The target was a DUF6894 domain-containing protein from Hyphomicrobiales, possibly a single domain of it.

Target sequence: MPRYYFNIDDGRRLLRDEDGTEFATEEAMRADASRLLPEIARDEIRGEGTRELSLAVRDEAGRDVFAARLAFTAEGPAPSDPSG

Starting antibody Fv, numbered sequentially along each chain: VH: EVQLQESGPSLVKPSQTLSLTCSVTGDSVSDNGWSWIRKFPGNKLEYMGYILVAGLKKYHPSLKSRISITRDTSKNQYYLQLNSVTTEDTATYYCASFRGVVWGAGTTVTVSS VL: DIVLTQSPATLSVTPGDSVSLSCRASQSVDDYLHWYQQKSHESPRLLIKYASTLESGIPSRFSGSGSGTDFTLSINSVETEDFGMYFCQQHDTESFTFGGGTKLEIK

The predicted pose of the binder on its target:
Amino acid sequence: MPRYYFNIDDGRRLLRDEDGTEFATEEAMRADASRLLPEIARDEIRGEGTRELSLAVRDEAGRDVFAARLAFTAEGPAPSDPSG
Amino acid sequence: EVQLQESGPSLVKPSQTLSLTCSVTGDSVSDNGWSWIRKFPGNKLEYMGYILVAGLKKYHPSLKSRISITRDTSKNQYYLQLNSVTTEDTATYYCASFRGVVWGAGTTVTVSS
Amino acid sequence: DIVLTQSPATLSVTPGDSVSLSCRASQSVDDYLHWYQQKSHESPRLLIKYASTLESGIPSRFSGSGSGTDFTLSINSVETEDFGMYFCQQHDTESFTFGGGTKLEIK
Repeated sequence: MPRYYFNIDDGRRLLRDEDGTEFATEEAMRADASRLLPEIARDEIRGEGTRELSLAVRDEAGRDVFAARLAFTAEGPAPSDPSG
Repeated sequence: EVQLQESGPSLVKPSQTLSLTCSVTGDSVSDNGWSWIRKFPGNKLEYMGYILVAGLKKYHPSLKSRISITRDTSKNQYYLQLNSVTTEDTATYYCASFRGVVWGAGTTVTVSS
Repeated sequence: DIVLTQSPATLSVTPGDSVSLSCRASQSVDDYLHWYQQKSHESPRLLIKYASTLESGIPSRFSGSGSGTDFTLSINSVETEDFGMYFCQQHDTESFTFGGGTKLEIK
């Protein structure tokens, strides 16, 4: 079965996947891959601001075969009716 | 409620492979990240490694050449294999959720001739 | 590899005392530092995550502070159930290193 490698960048650190994981189909790989960023990000996003995590998936030949991005923005209450 | 339970041998001979099982109830093993941690005699803790959703694994650098963490969704279990054990691998082994909120009770493994 | 140094190694106190436990990292871990309690014959229990966030279900007498390299766990008015080992753990690098622990014991 094809093996894929998942590399994650949270803007501070690069998490490299050295072992990889085998998947029966590319569809199965993509379904699982899109759940990985939320798992990593769960407590990284604390309070207001913008955070972005990115995922790059490579095959055994080192070719990029899938990518995903998780962006989070939280803002305090905006004035409904600004004066001026 | 998520619960974790370790199982496996309490005695392993040097040079053999230590194999432990963590049984997960109250969650699917494929829907969360899971880890193995051990406590040596003398109260020193070592984080051994983890497996996340999609199968992403990371191991402590000192164990990388002889550790394997895997999972089996059909049995709702994940596993530790530690090859070529020595007496210095004698410890209490814990399974835990990746974020450290849920822990098993631990299982003591002695490596001795 | 990051070394976490906890001090003191042992702290003897009377119930009702307020105490502070120190954890120093050999390099910055930002706020990626957690505190665990472990009593005899029990599993570790997460107390504080990300230096200062109290885990759900943990009594408010526990608090954490610090960032970078110097971190403190504070217990306001120690209760008898608080005696045991306390470990810090960094979550910034892949090794997820634990400190050597501080034993909190009854005087």

None of these binders was made or assayed, so all structures and binding effects are predictions.

The first step swapped Y to L at VH position 50, G to R at VH position 55 and Y to F at VL position 50, for a large predicted loss. Originally, VH Y50 grazed target L15, the VH G55 backbone hydrogen-bonded to target T21, and VL Y50 lay against target D43 and R46. The variant could not be placed reliably, so no single swap could be blamed. The starting design remained the template.

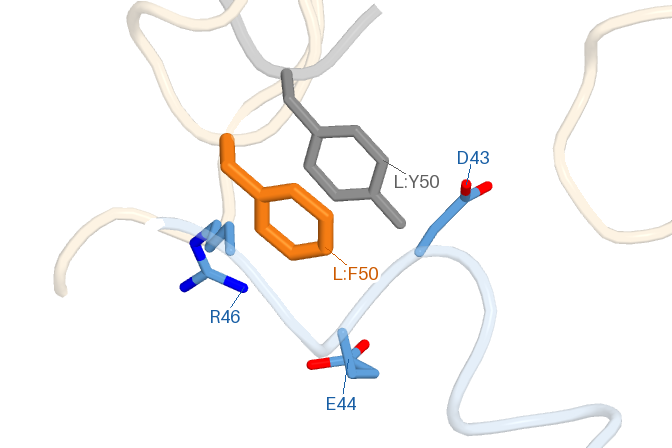
Y to F at VL position 50 near target D43, E44 and R46, with the old side chain gray, the new one orange and target residues blue. In every panel, a dashed line is a polar contact in that particular model; a bond that most other predictions lack is treated as absent in the text.

Swapping V to Y at VH position 53 was predicted to weaken binding and was dropped. Both side chains rested on R35, L36 and E39 of the target helix, but the backbone hydrogen bond from VH S30 to target R35 disappeared. The larger ring may have displaced the neighboring loop without reaching new partners.

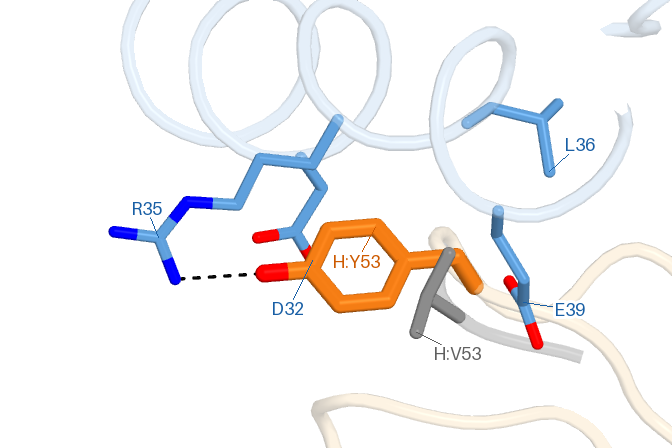
V to Y at VH position 53, with target D32, R35, L36 and E39.

Three VH swaps, D to E at position 31, G to N at position 33 and Y to V at position 50, together gave a large predicted loss and were discarded. VH D31 had formed a salt bridge with target R35, the VH G33 backbone had bonded to target E39, and VH Y50 had brushed target L15. No dependable model of the complex emerged to separate their effects.

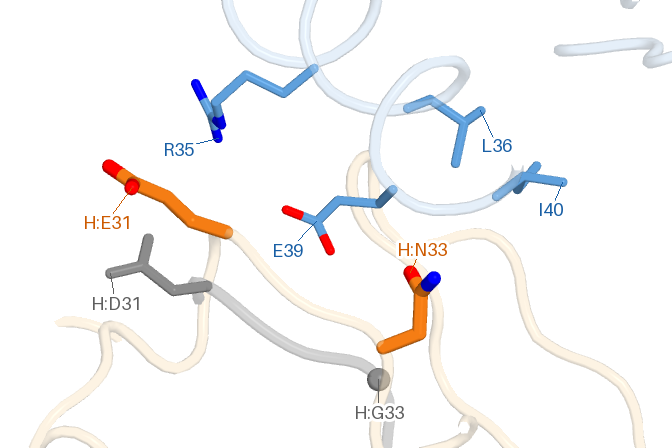
D to E at VH position 31 and G to N at VH position 33, with target R35, L36, E39 and I40.

T to I at VL position 93, in CDR-L3, was predicted to strengthen binding and entered the template. Threonine had no lasting contact, whereas isoleucine settled against target I8, D10 and L15. Covering this largely hydrophobic patch probably outweighed the loss of a hydrogen bond from VH K58 to the target R16 backbone.

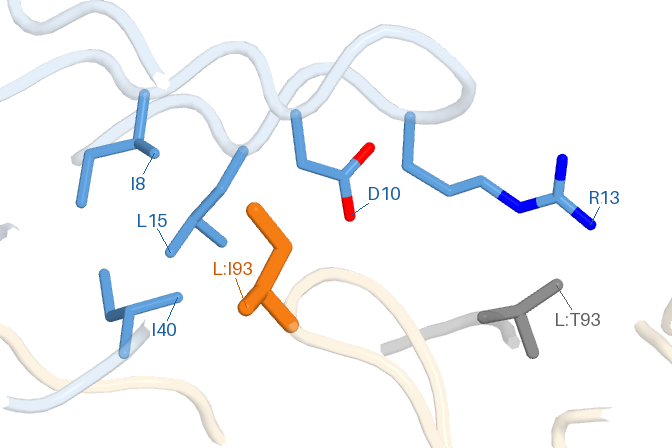
T to I at VL position 93, with the old binder laid onto the new pose and target I8, D10, R13, L15 and I40.

In CDR-H3, R to H at VH position 99 brought a predicted gain and was kept. Arginine had bonded to the backbone of target I40 and R42 and leaned on R42 and D43. Histidine stayed against target R42 and hydrogen-bonded to D43 and the E39 backbone, while VL D31 and VL K49 gained packing on target R46 and D43, respectively. A shorter, mostly neutral side chain plausibly sat more easily beside the target's arginine.

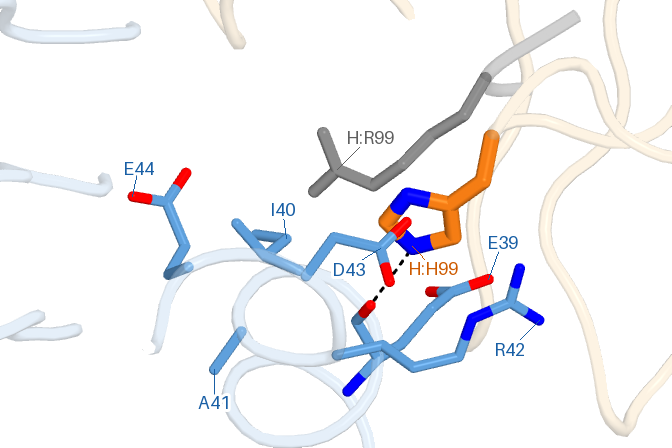
R to H at VH position 99, with target E39 through E44.

Predicted binding was essentially unchanged by H to R at VL position 91, and the template retained histidine. Neither residue engaged the target steadily. Contacts shifted elsewhere, including a new salt bridge between VL D31 and target R51, with no net benefit.

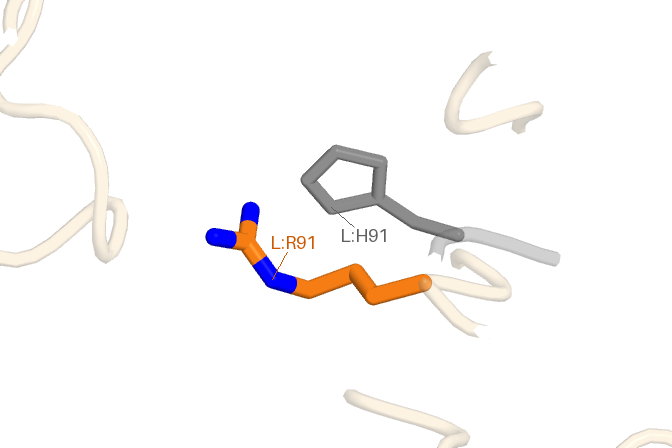
H to R at VL position 91, with no target residue close enough to draw.

D to N at VL position 92 produced a predicted loss and was set aside. Aspartate had formed salt bridges with both target R12 and R13, while asparagine only skimmed R13. Since the two side chains are similar in size, the negative charge was probably what mattered.

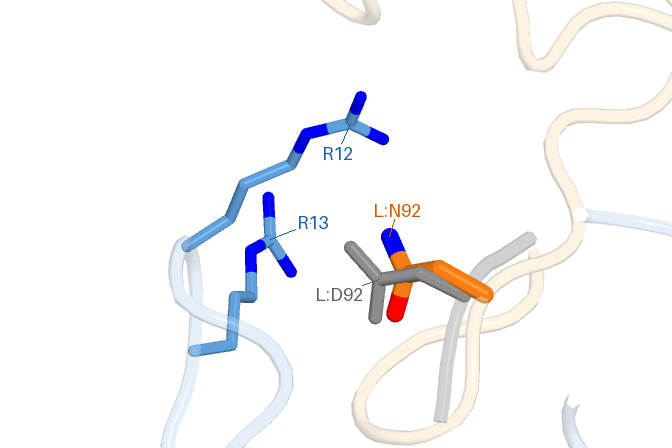
D to N at VL position 92, with target R12 and R13.

The swap of I to A at VL position 93 was predicted to weaken binding greatly, so isoleucine stayed. It had been nestled against target I8, D10, L15 and I40, whereas alanine made only faint contact with R13. Together with the threonine result, this suggested that the patch needed a sizeable nonpolar side chain.

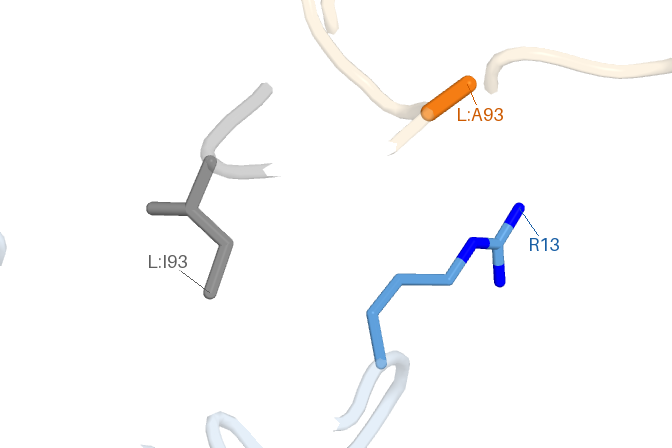
I to A at VL position 93, with the old binder laid onto the new pose and target R13.

On its own, G to N at VH position 33 caused a large predicted loss and was rejected. Glycine's backbone hydrogen bond to target E39 gave way to glancing contacts with L36, E39 and I40, and VH V53 also lost its backbone bond to target E39. There seemed to be little room for a side chain this close to the helix, which could also account for the earlier triple swap containing this change.

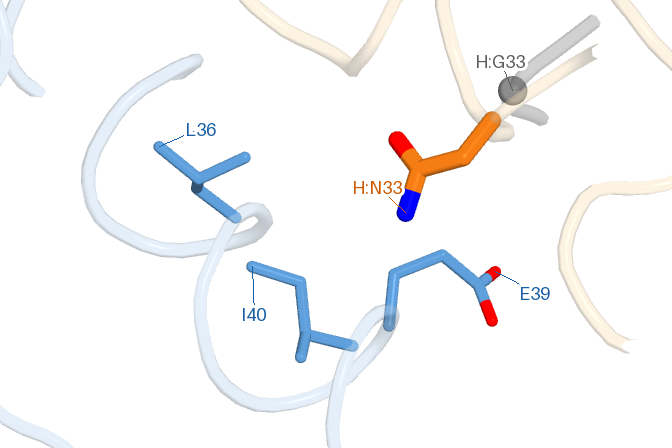
G to N at VH position 33, with target L36, E39 and I40.

Y to Q at VL position 50 was predicted to weaken binding and was not kept. Tyrosine had packed against target D43 and R46 and hydrogen-bonded to E44. Glutamine engaged only D43, through packing and a bond to its backbone. The broad ring apparently spanned this target loop better than a flexible amide.

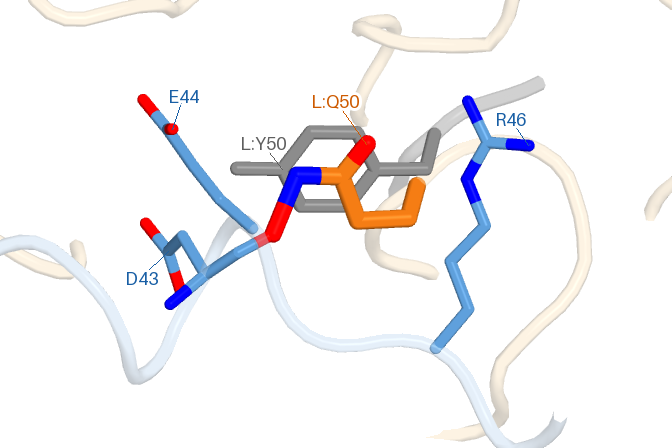
Y to Q at VL position 50, with target D43, E44 and R46.

With L to P at VH position 52 came a large predicted loss, and the template kept leucine. That side chain had covered target L36, E39 and I40, and the proline variant yielded no trustworthy binding arrangement. Proline may have both removed hydrophobic packing and distorted CDR-H2.

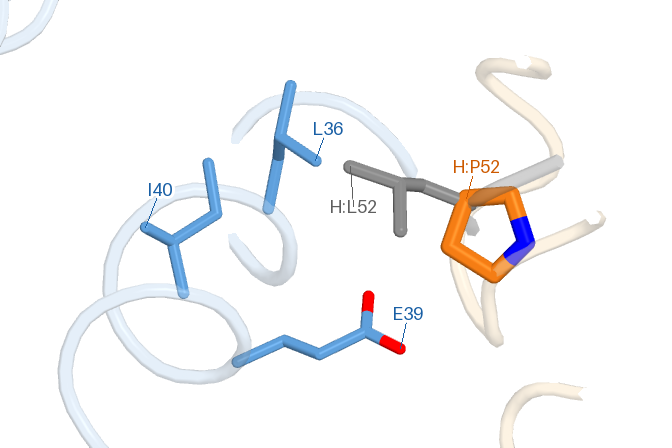
L to P at VH position 52, with target L36, E39 and I40.

V to D at VH position 101 was predicted to strengthen binding and joined the template. Valine had scarcely reached target R42, while aspartate formed a salt bridge with it. That pairing likely explained the gain, even though the positive VL K49 now also lay near target R42.

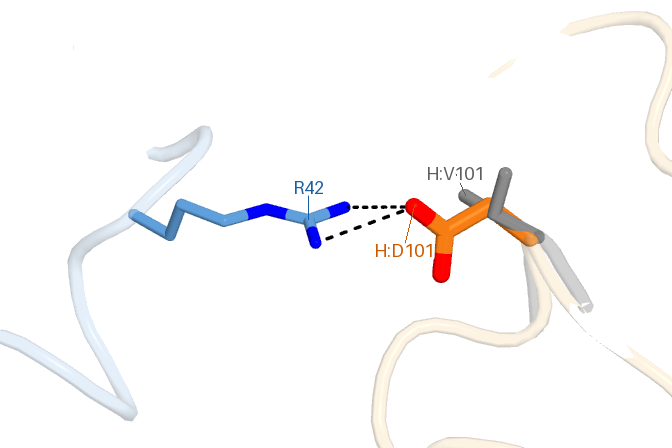
V to D at VH position 101, with target R42.

N to R at VH position 32 made no appreciable predicted difference and was not adopted. Asparagine had made marginal contact with target E39, and arginine lay near the like-charged R42. The contacts did not show why this carried no penalty.

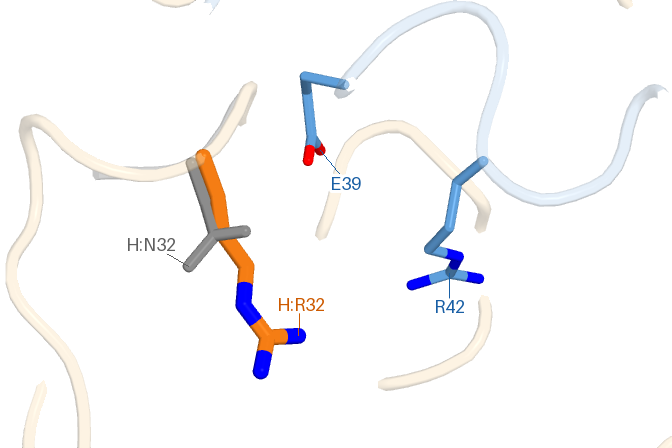
N to R at VH position 32, with target E39 and R42.

Reversing a charge, D to K at VH position 31, left predicted binding about level, and the template stood. The salt bridge with target R35 was replaced by a fleeting contact. That bridge evidently contributed little, perhaps because a flexible lysine could turn toward solvent.

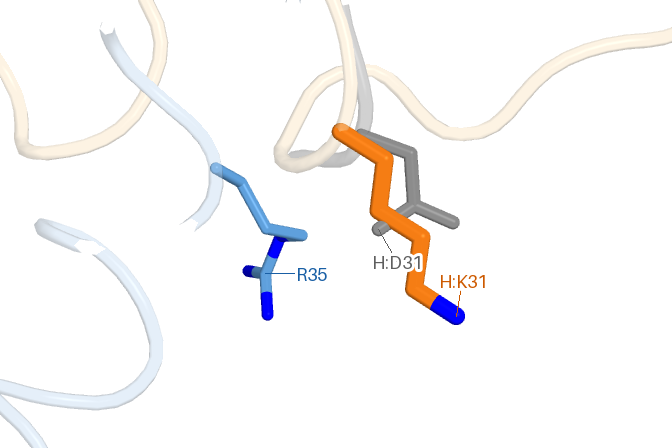
D to K at VH position 31, with target R35.

The next step combined L to P at VH position 56, F to W at VH position 98 and F to T at VL position 96, for a predicted gain that made it the template. VH L56 had contacted target I8, L15, D17 and L36, whereas proline rested on F6. VH W98 reached target I40, where phenylalanine had held no stable contact, and neither residue at VL position 96 had one. Elsewhere, VH Y50 packed against target L15 and framework VH R71 formed a salt bridge with target D32, while VL Y50 lost its bond to target E44. The added contacts may have outweighed those lost, but no swap could be credited alone.

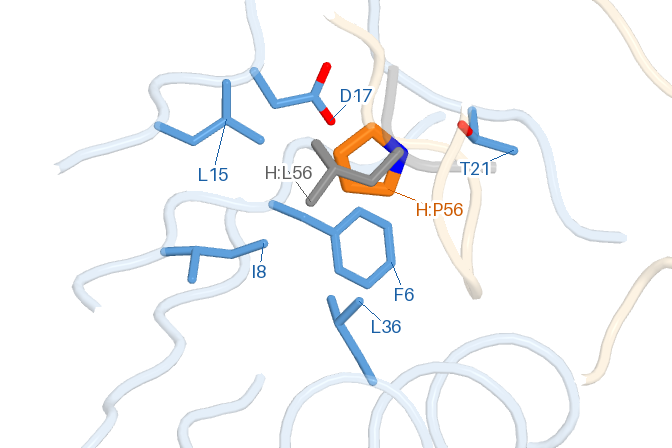
L to P at VH position 56, with target F6, I8, L15, D17, T21 and L36.

Together, A to H at VH position 54, H to E at VH position 99 and Y to H at VL position 32 were predicted to weaken binding sharply, and all were dropped. VH H54 still touched target D32 but lacked alanine's packing on F6 and backbone bond to T21. VH E99 gave up histidine's contacts with target E39 and R42 and sat near the like-charged D43. VL H32 bonded to target R12 and E44 but lost tyrosine's bond to R51. Crowding and charge repulsion were plausible causes, though their shares were unknown.

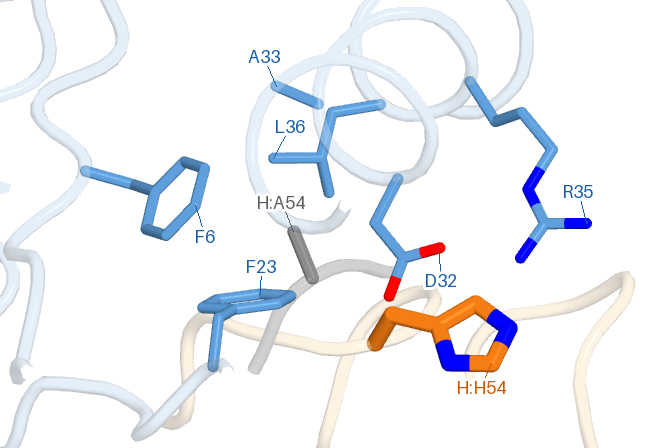
A to H at VH position 54, with target F6, F23, D32, A33, R35 and L36.

G to H at VH position 55 resulted in a predicted loss and was left out. Histidine packed on target T21, which glycine had only grazed, but VH V53 lost contact with target L36 and the salt bridge from VH R71 to target D32 broke. A bulky residue may have shifted CDR-H2, a reading compatible with the first step's arginine here.

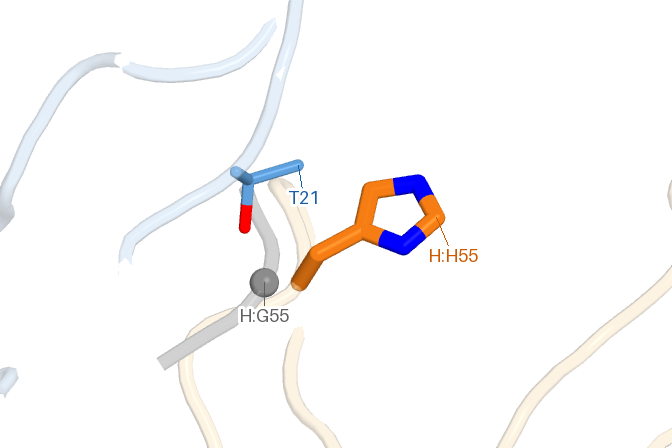
G to H at VH position 55, with target T21.

The best design carried VH P56, W98, H99 and D101 with VL T96 and I93. Its interface was modelled with confidence, and it represented a large predicted gain over the start.

Final sequence: VH: EVQLQESGPSLVKPSQTLSLTCSVTGDSVSDNGWSWIRKFPGNKLEYMGYILVAGPKKYHPSLKSRISITRDTSKNQYYLQLNSVTTEDTATYYCASWHGDVWGAGTTVTVSS VL: DIVLTQSPATLSVTPGDSVSLSCRASQSVDDYLHWYQQKSHESPRLLIKYASTLESGIPSRFSGSGSGTDFTLSINSVETEDFGMYFCQQHDIESTTFGGGTKLEIK

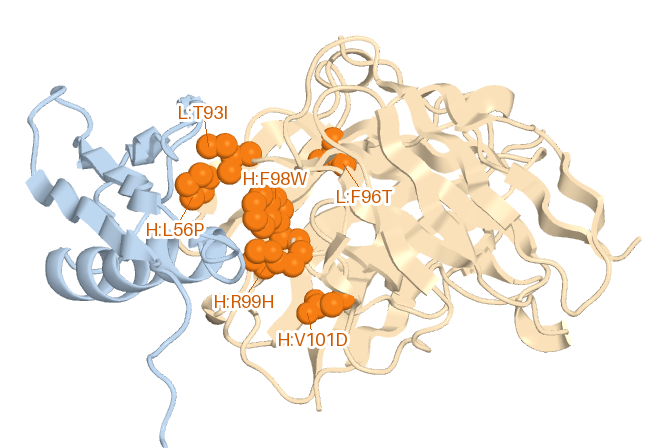
The final complex, with the target pale blue, the binder pale orange and side chains that differ from the start as orange spheres.

Overall, the predictions favored hydrophobic packing flanked by well-placed charges. VL position 93 did best with a substantial nonpolar side chain, isoleucine, against target I8, L15 and I40. Leucine and valine at VH positions 52 and 53 suited the target helix around L36. Aspartates were preferred at VL position 92, facing target R12 and R13, and at VH position 101, facing target R42, whereas the charge at VH position 31 mattered little. Along the target loop from R42 to R46, the models favored histidine at VH position 99 and tyrosine at VL position 50. VH P56, VH W98 and VL T96 were supported only as a set.

The predictions argued against replacing the glycines at VH positions 33 and 55 with larger residues, placing proline at VH position 52 or tyrosine at VH position 53, shrinking VL I93, and neutralizing VL D92. With less certainty, they also disfavored bulk at VH position 54 and an acid at VH position 99, beside target D43.